SarX is a helix-turn-helix transcriptional regulator from Staphylococcus aureus. The site addressed here by an antibody Fv comprised helical stretches near both ends of its chain and the short C-terminal tail.

Target sequence: MNTEKLETLLGFYKQYKALSEYIDKKYKLSLNDLAVLDLTMKHCKDEKVLMQSFLKTAMDELDLSRTKLLVSIRRLIEKERLSKVRSSKDERKIYIYLNNDDISKFNALFEDVEQFLNI

Starting Fv: VH: QVQLQQSGPRLVRPSQTLSLTCAISGDSVNSDSVSWSWIRQSPSRGLEWLGRTMYRLRWRNEYAVSVKSRITVNPDTSRNQFTLQLNSVTPEDTALYYCARIRLLRYSDATAYWGQGTLVTVSS VL: QSALTQPASVSGSPGQSITISCTGTSSNIGGTDQVTWYQQHPDKAPKVLLYYVNKRFSGVSSRFSGSKSGNTASLTISGLQAEDQADYHCSSRVLFLGRVFGGGTKLTVL

This is the structural model for those sequences.
């Protein structure tokens, strides 16, 4: 009787695993990295944002630890998908932002993810 | 330029298997993340998406729930084509069948290519 | 029955504007911006007119525009011309379940 609900859940689980494998193999990114990157597009597209302010927002919205978020941010910067700059006036302040190349890469990546999830 | 050329029988008896082929030129059936689809059209149901095959790390097939138990879409890299097989057909499967390569992309340019269509009649 | 409801026919005179509706539910039209409009002339395959509600496919005239409100998507054709006489189909994505179509609308240009 209720095996249909379990079968549906296992179907979503299989899709989640398939997407995770695809993104890992093609882009060397995790699904957490995608979530962090999506949030940067919401908050950092039009202007640079203090790292500390972004981390506070991301911890709240994504329910991820500061450590996991910093791992994702580092990876995104190393892969040239997110940019940072240190303030010239106060070297303790680090800003993150998206330059034009970062935005182009974001659009290509999320377009590919959207097509993966579409039928 | 991509072109899709359909072939297959126009008359199929009830309970038999309907088989159609879509030959591709100007692209490869195993191009990464390209969806190769079958769509049919009938007066009673209008346009109806049936299924697709796509290469993404491995071959991945998706089928409409209405035909999922009877349908197979197979790619053939050696002939650069893909096929539709629909088992156990009834007169309700009478329709104009199209193959298509449709990419409706949020940020990139969209493309759409259709085969010429094959009217298949299922009748005794 | 089609998952999306369109009027069976619509008519207009050259130069007029007309609107074709496509009504679904929160599970399709209301839940996504992946709404597509197709134009189909007799004996031809459908052609994509609009996708993502209001993006025009390459080569489509700016006389064609789209909108969505709640569970209803709309195609508007301004400055009707004789060549606009065709069947029009709407389509919407259902997340993880595929695509659904409306029943089609025959547009007659009088």
């Amino acid at each position: 009787m209720n095996t249909e609900k379990l079968e549906t859940l296992l179907g979503f689980y299989k899709q989640y695993k398939a997407l995770s494998e695809y993104i890992d193999k093609k882009y060397k990114l995790s699904l957490n990295d995608l979530a962090v990157l999506d949030l940067t597009m919401k908050h950092c597209k039009d202007e640079k944002v203090l790292m500390q302010s972004f981390l506070k927002t991301a911890m709240d919205e994504l329910d991820l630890s500061r450590t996991k978020l910093l791992v994702s941010i580092r990876r995104l910067i190393e892969k040239e998908r997110l940019s940072k700059v240190r303030s010239s006036k106060d070297e303790r302040k680090i800003y993150i932002y998206l330059n034009n190349d970062d935005i182009s890469k974001f659009n290509a990546l999320f377009e590919d993810v959207e097509q993966f999830l579409n039928i | 330029q991509v072109q899709l050329q359909q072939s297959g029988p126009r008359l199929v008896r009830p309970s038999q298997t309907l088989s159609l082929t879509c030959a591709i030129s100007g692209d490869s059936v195993n191009s990464d993340s390209v969806s190769w689809s079958w769509i049919r059209q009938s007066p009673s149901r209008g346009l109806e998406w049936l299924g697709r095959t796509m290469y993404r790390l491995r071959w991945r097939n998706e089928y409409a729930v209405s035909v999922k138990s009877r349908i197979t879409v197979n790619p053939d890299t050696s002939r650069n084509q893909f096929t539709l097989q629909l088992n156990s057909v009834t007169p309700e499967d009478t329709a104009l069948y199209y193959c298509a390569r449709i990419r409706l992309l949020r940020y990139s340019d969209a493309t759409a290519y259709w085969g010429q269509g094959t009217l298949v009649t299922v009748s005794s | 029955q089609s998952a999306l409801t369109q009027p069976a026919s619509v008519s207009g005179s050259p130069g007029q504007s007309i609107t074709i509706s496509c009504t679904g539910t929160s599970s399709n039209i209301g839940g996504t911006d992946q709404v597509t409009w197709y134009q189909q002339h007799p004996d031809k395959a459908p052609k994509v007119l609009l996708y993502y509600v209001n993006k025009r496919f390459s080569g489509v005239s700016s006389r064609f525009s789209g909108s969505k409100s709640g569970n209803t998507a709309s195609l508007t054709i301004s400055g009707l011309q004789a060549e606009d006489q065709a069947d029009y189909h709407c389509s919407s994505r259902v997340l993880f379940l595929g695509r659904v179509f409306g029943g089609g609308t025959k547009l007659t240009v009088l």

All structures and binding changes below were predicted by a computational model, not observed in experiments. Antibody residues carry the label VH or VL and are numbered sequentially along each chain; unlabelled residues belong to SarX. Each design was built on the incumbent, the best design up to that point, and compared with it.

The first design combined VH Y107F with VL F96V. The tyrosine had rested against N107 and E111, with a backbone hydrogen bond to E111, while the phenylalanine had touched F12, Q15 and L117. Predicted affinity was essentially unchanged, and the starting Fv stayed. VH F107 kept the tyrosine's contacts, suggesting that the hydroxyl was dispensable, and the smaller VL V96 settled against G11 and F12.

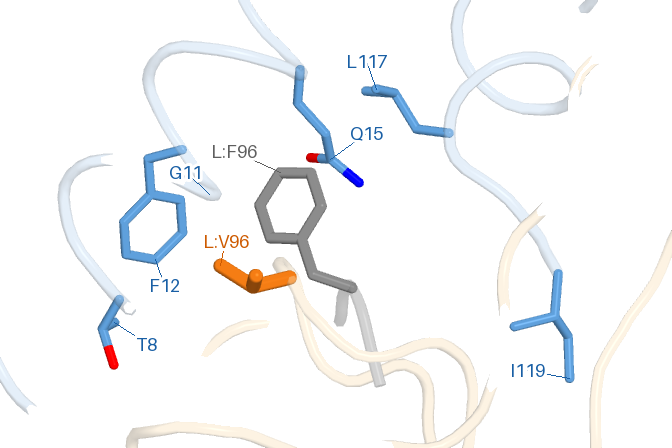
VL F96V near T8, G11, F12, Q15, L117 and I119, with the old side chain gray, the new one orange and target residues blue. The close-ups each come from a single predicted structure, whose polar contacts are dashed; the text follows the consensus of the predictions, so the two can differ.

Next came VH L57I, VH R106K, VH Y107D and VL R99L. Beforehand, VH L57 had met Y22 and K25, VH R106 had formed a salt bridge with E114, VH Y107 had covered N107 and E111, and VL R99 had grazed I119. Predicted affinity decreased sharply, and the design was dropped. No reliable pose emerged, so contacts could not explain the loss, although an aspartate near acidic E111 was one plausible cause.

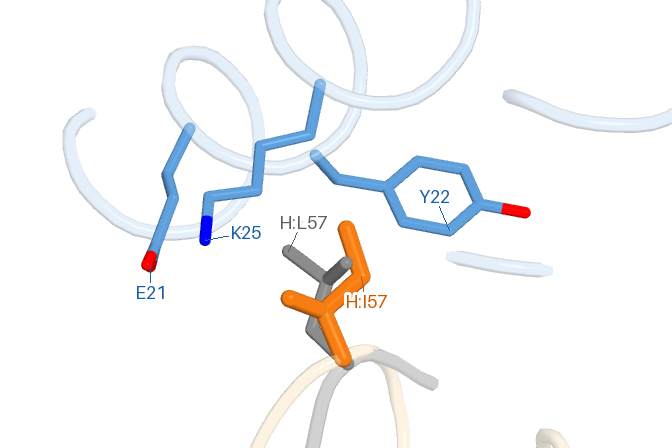
VH L57I, shown with E21, Y22 and K25.

VH S33N and VH L105K replaced a serine at the fringe of Y22, K26 and D112 and a leucine lying against E111 and Q115. The pair underperformed in silico and was discarded. VH N33 hydrogen-bonded to Y22, but VH K105 lost Q15 and made no salt bridge with E111, while VH S108 lost both its hydrogen bonds to E111. Disturbing that network may have outweighed the new bond.

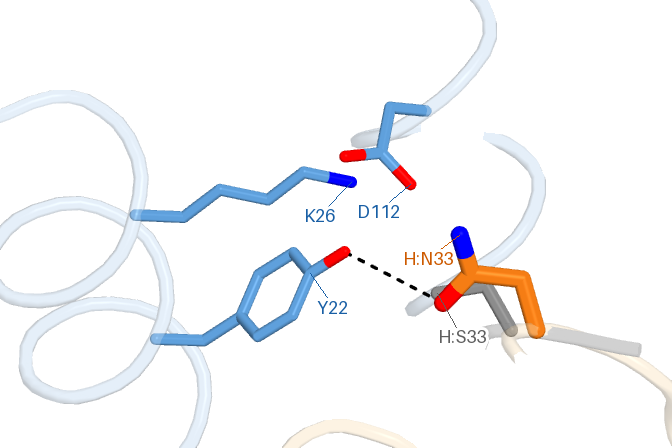
VH S33N beside Y22, K26 and D112.

The following design carried VH S35V, VH R60I, VH Y107F and VL L95N. VH R60 had leaned on F116 and VH Y107 on N107 and E111; the other two had no stable target contact. Predicted affinity increased, making this the incumbent. VH I60 still met F116, VH F107 added F110, and VH V35 and VL N95 only brushed the target. Nonpolar side chains probably suited the two target phenylalanines, but no single change could be credited.

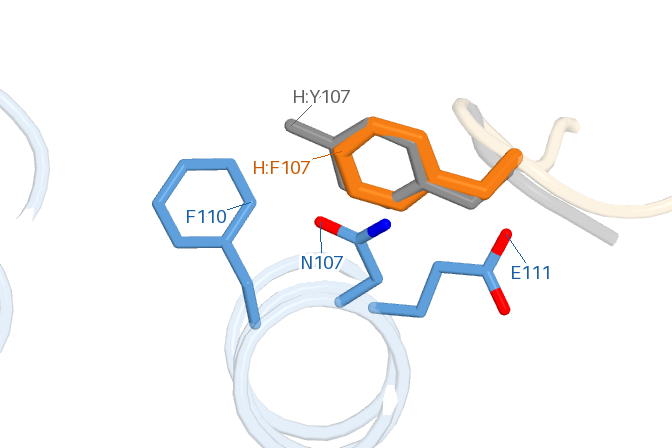
VH Y107F with N107, F110 and E111.

VH L57F was then paired with VL R93H. The leucine had contacted E21, Y22 and K25, and the arginine had touched I119 and hydrogen-bonded to the L117 backbone. This design outperformed the incumbent in silico and replaced it. VH F57 lay across Y22, K25 and K26, while VL H93 sat against N118 and hydrogen-bonded to it. An aromatic ring can fit well against a tyrosine and the aliphatic stems of lysines, and histidine offers a compact polar partner for asparagine, so either change could have contributed.

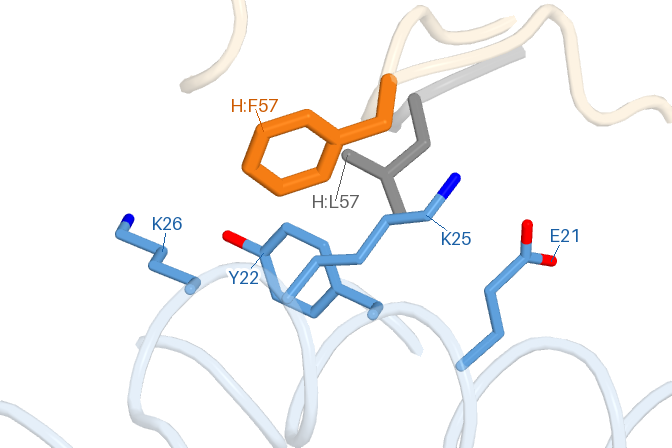
VH L57F among E21, Y22, K25 and K26.

Another design brought together VH V34A, VH T111S, VL Q34S and VL F96V. Neither VH residue had engaged the target consistently. VL Q34 had skimmed E114 and N118, and VL F96 had contacted F12, Q15 and L117, with a backbone hydrogen bond to Q15. The set was predicted to be harmless but was not adopted. VL S34 reached I119, and VL V96 met T8, G11 and F12. Losses elsewhere, including the hydrogen bond from VH R52 to the F116 backbone, may have offset these contacts.

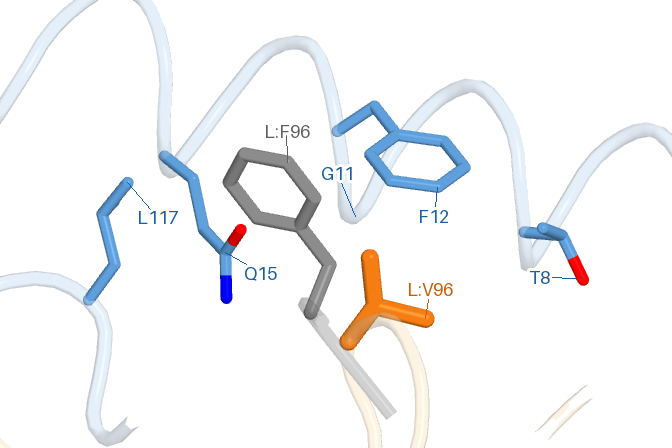
VL F96V alongside T8, G11, F12, Q15 and L117.

VL F96L and VL R99W altered that same phenylalanine and an arginine that had only glanced off N118 and I119. Predicted affinity held level, so the incumbent remained. VL L96 spanned T8, G11, F12 and Q15, and VL W99 pressed against I119. Added bulk at the tail apparently offered no net advantage in this pairing.

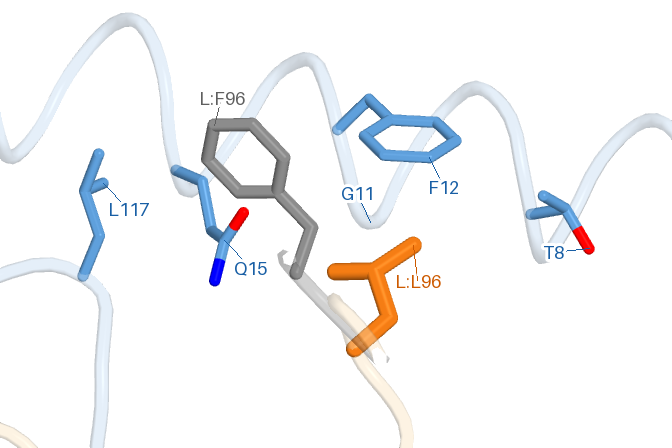
VL F96L with T8, G11, F12, Q15 and L117.

In the next design, VH R58K changed the salt-bridge partner of E21, and VL F96V removed the ring from F12, Q15 and L117. It matched the incumbent in silico without displacing it. VH K58 preserved the salt bridge and VL V96 retained F12 and L117, suggesting that either positive side chain could serve E21.

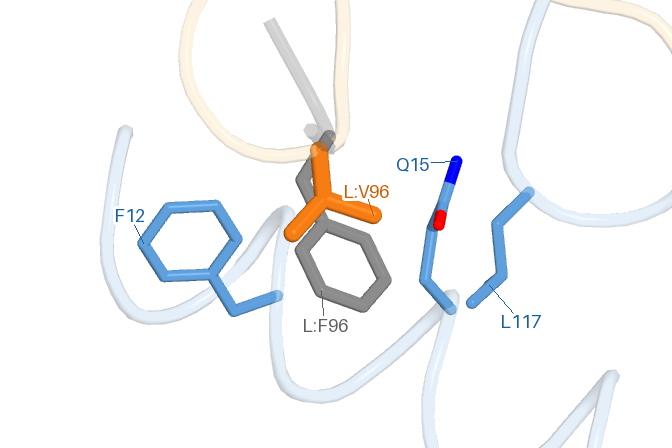
VL F96V next to F12, Q15 and L117.

VH F57D and VL F96N put polar groups in place of two rings, the first on Y22, K25 and K26, the second on F12, Q15 and L117. Together they were predicted to be harmful, and neither was kept. VH D57 formed a salt bridge with K25 but left Y22 and K26, and the bridge between VH R58 and E21 disappeared. VL N96 touched G11 and F12 and hydrogen-bonded to the T8 backbone. The new polar contacts probably did not repay the lost nonpolar packing.

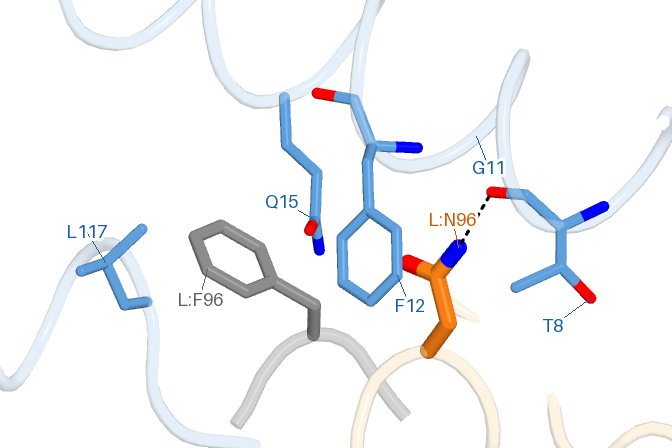
VL F96N near T8, G11, F12, Q15 and L117.

VH R106N came with VL H93S. The arginine had supplied a salt bridge to E114 and a backbone hydrogen bond to E111, and the histidine had bonded to N118. Predicted affinity scarcely moved, and the incumbent stood. VH N106 kept only the backbone bond, while VL S93 touched N118 without hydrogen-bonding to it. Either the lost interactions mattered little, or new ones, such as a hydrogen bond from VH R103 to Q15, compensated.

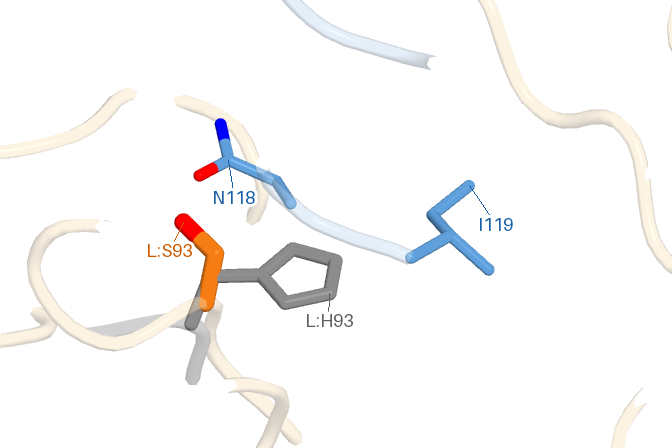
VL H93S beside N118 and I119.

The adjacent changes VL L97M and VL G98V replaced a leucine on F12 and a glycine just within reach of I119. They were predicted to be harmless, though they were not carried forward. VL M97 contacted Q15, L117 and I119 instead, and VL V98 remained marginal. The loop seemed to have traded one patch for another of similar value.

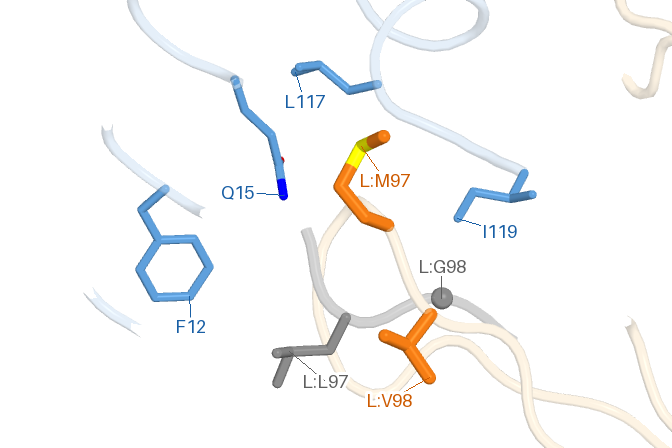
VL L97M and VL G98V with F12, Q15, L117 and I119.

VH F57L and VL L97F followed, affecting the ring on Y22, K25 and K26 and the leucine on F12. Predicted affinity decreased, leaving the incumbent in place. VH L57 exchanged K26 for E21, VL F97 met T8 rather than F12, and hydrogen bonds to Q15 and the F116 backbone were lost elsewhere. Either shift in packing might have been responsible.

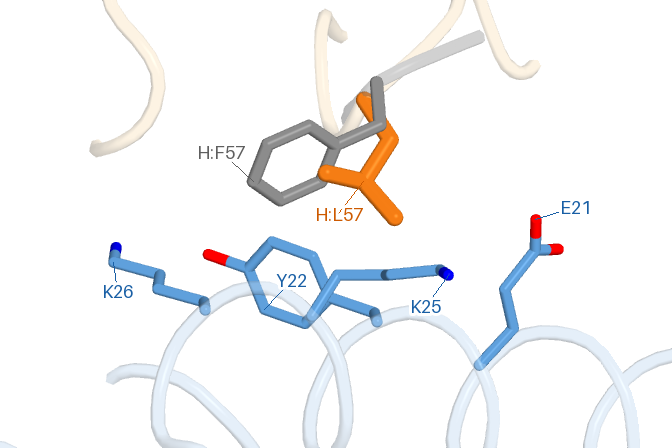
VH F57L among E21, Y22, K25 and K26.

VL Q34S and VL F96V were then tested as a pair. The glutamine had lightly touched E114 and N118, and the phenylalanine had covered F12, Q15 and L117. The pair was predicted to be helpful, and this design became the incumbent. VL S34 lay against I119 and VL V96 against T8, G11 and F12, while VH R52 and VH E62 gained contacts with N118. Smaller side chains may have let the target's tail settle more closely. The same pair had brought no gain alongside VH V34A and VH T111S, suggesting that one or both of those had cancelled the benefit indirectly.

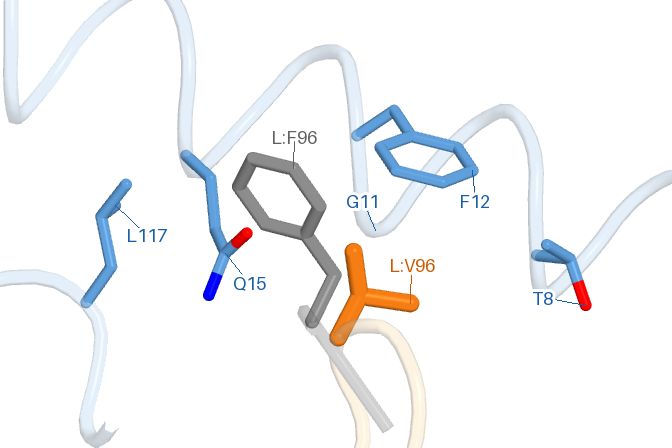
VL F96V, shown with T8, G11, F12, Q15 and L117.

On this background, VH F57L was combined with VL N95Y. The ring had still covered Y22, K25 and K26, whereas the asparagine had hardly reached F12. Predicted affinity stayed about the same, and the changes were set aside. VH L57 again exchanged K26 for E21, and VL Y95 contacted F12 and I119. The tyrosine may have made up for losing the ring, or the leucine may simply have cost little.

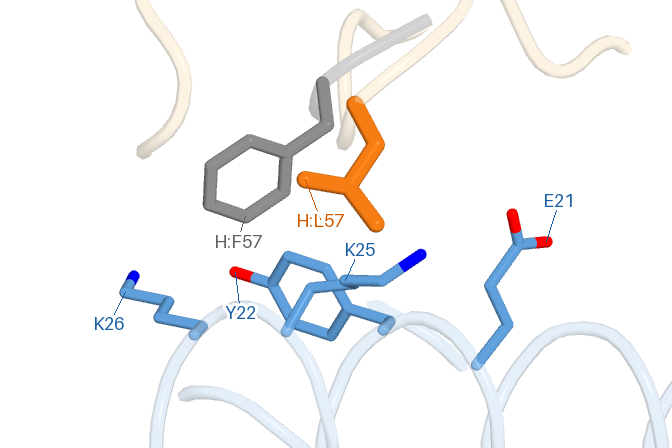
VH F57L beside E21, Y22, K25 and K26.

The best design overall carried VH S35V, VH L57F, VH R60I and VH Y107F, together with VL Q34S, VL R93H, VL L95N and VL F96V. It far outperformed the starting Fv in silico, and its interface was modelled with confidence.

Final Fv: VH: QVQLQQSGPRLVRPSQTLSLTCAISGDSVNSDSVVWSWIRQSPSRGLEWLGRTMYRFRWINEYAVSVKSRITVNPDTSRNQFTLQLNSVTPEDTALYYCARIRLLRFSDATAYWGQGTLVTVSS VL: QSALTQPASVSGSPGQSITISCTGTSSNIGGTDSVTWYQQHPDKAPKVLLYYVNKRFSGVSSRFSGSKSGNTASLTISGLQAEDQADYHCSSHVNVLGRVFGGGTKLTVL

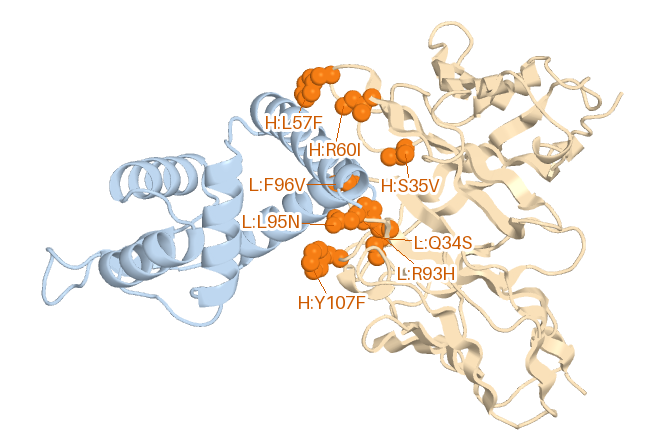
The final complex, with SarX pale blue, the Fv pale orange and side chains that differ from the start as orange spheres.

Taken together, the predictions favored nonpolar cover for the aromatic patches of SarX: phenylalanine at VH 57 over Y22 and the nearby lysines, isoleucine at VH 60 on F116, and phenylalanine at VH 107 beside F110. On the other chain they favored valine at VL 96 against T8, G11 and F12 when paired with a small serine at VL 34 against I119. Histidine at VL 93 met N118, though serine was tolerated. The polar framework consisted of hydrogen bonds from VH F107 and VH S108 to E111, a positive side chain at VH 58 facing E21, and VH R52 holding the backbone of Q115 and F116. The salt bridge from VH R106 to E114 appeared replaceable.

The predictions disfavored designs that put charge on packing positions, namely aspartate at VH 57 or VH 107 and lysine at VH 105, as well as leucine at VH 57 combined with phenylalanine at VL 97. Because every change was tested in company, these preferences applied most securely to the combinations in which they appeared.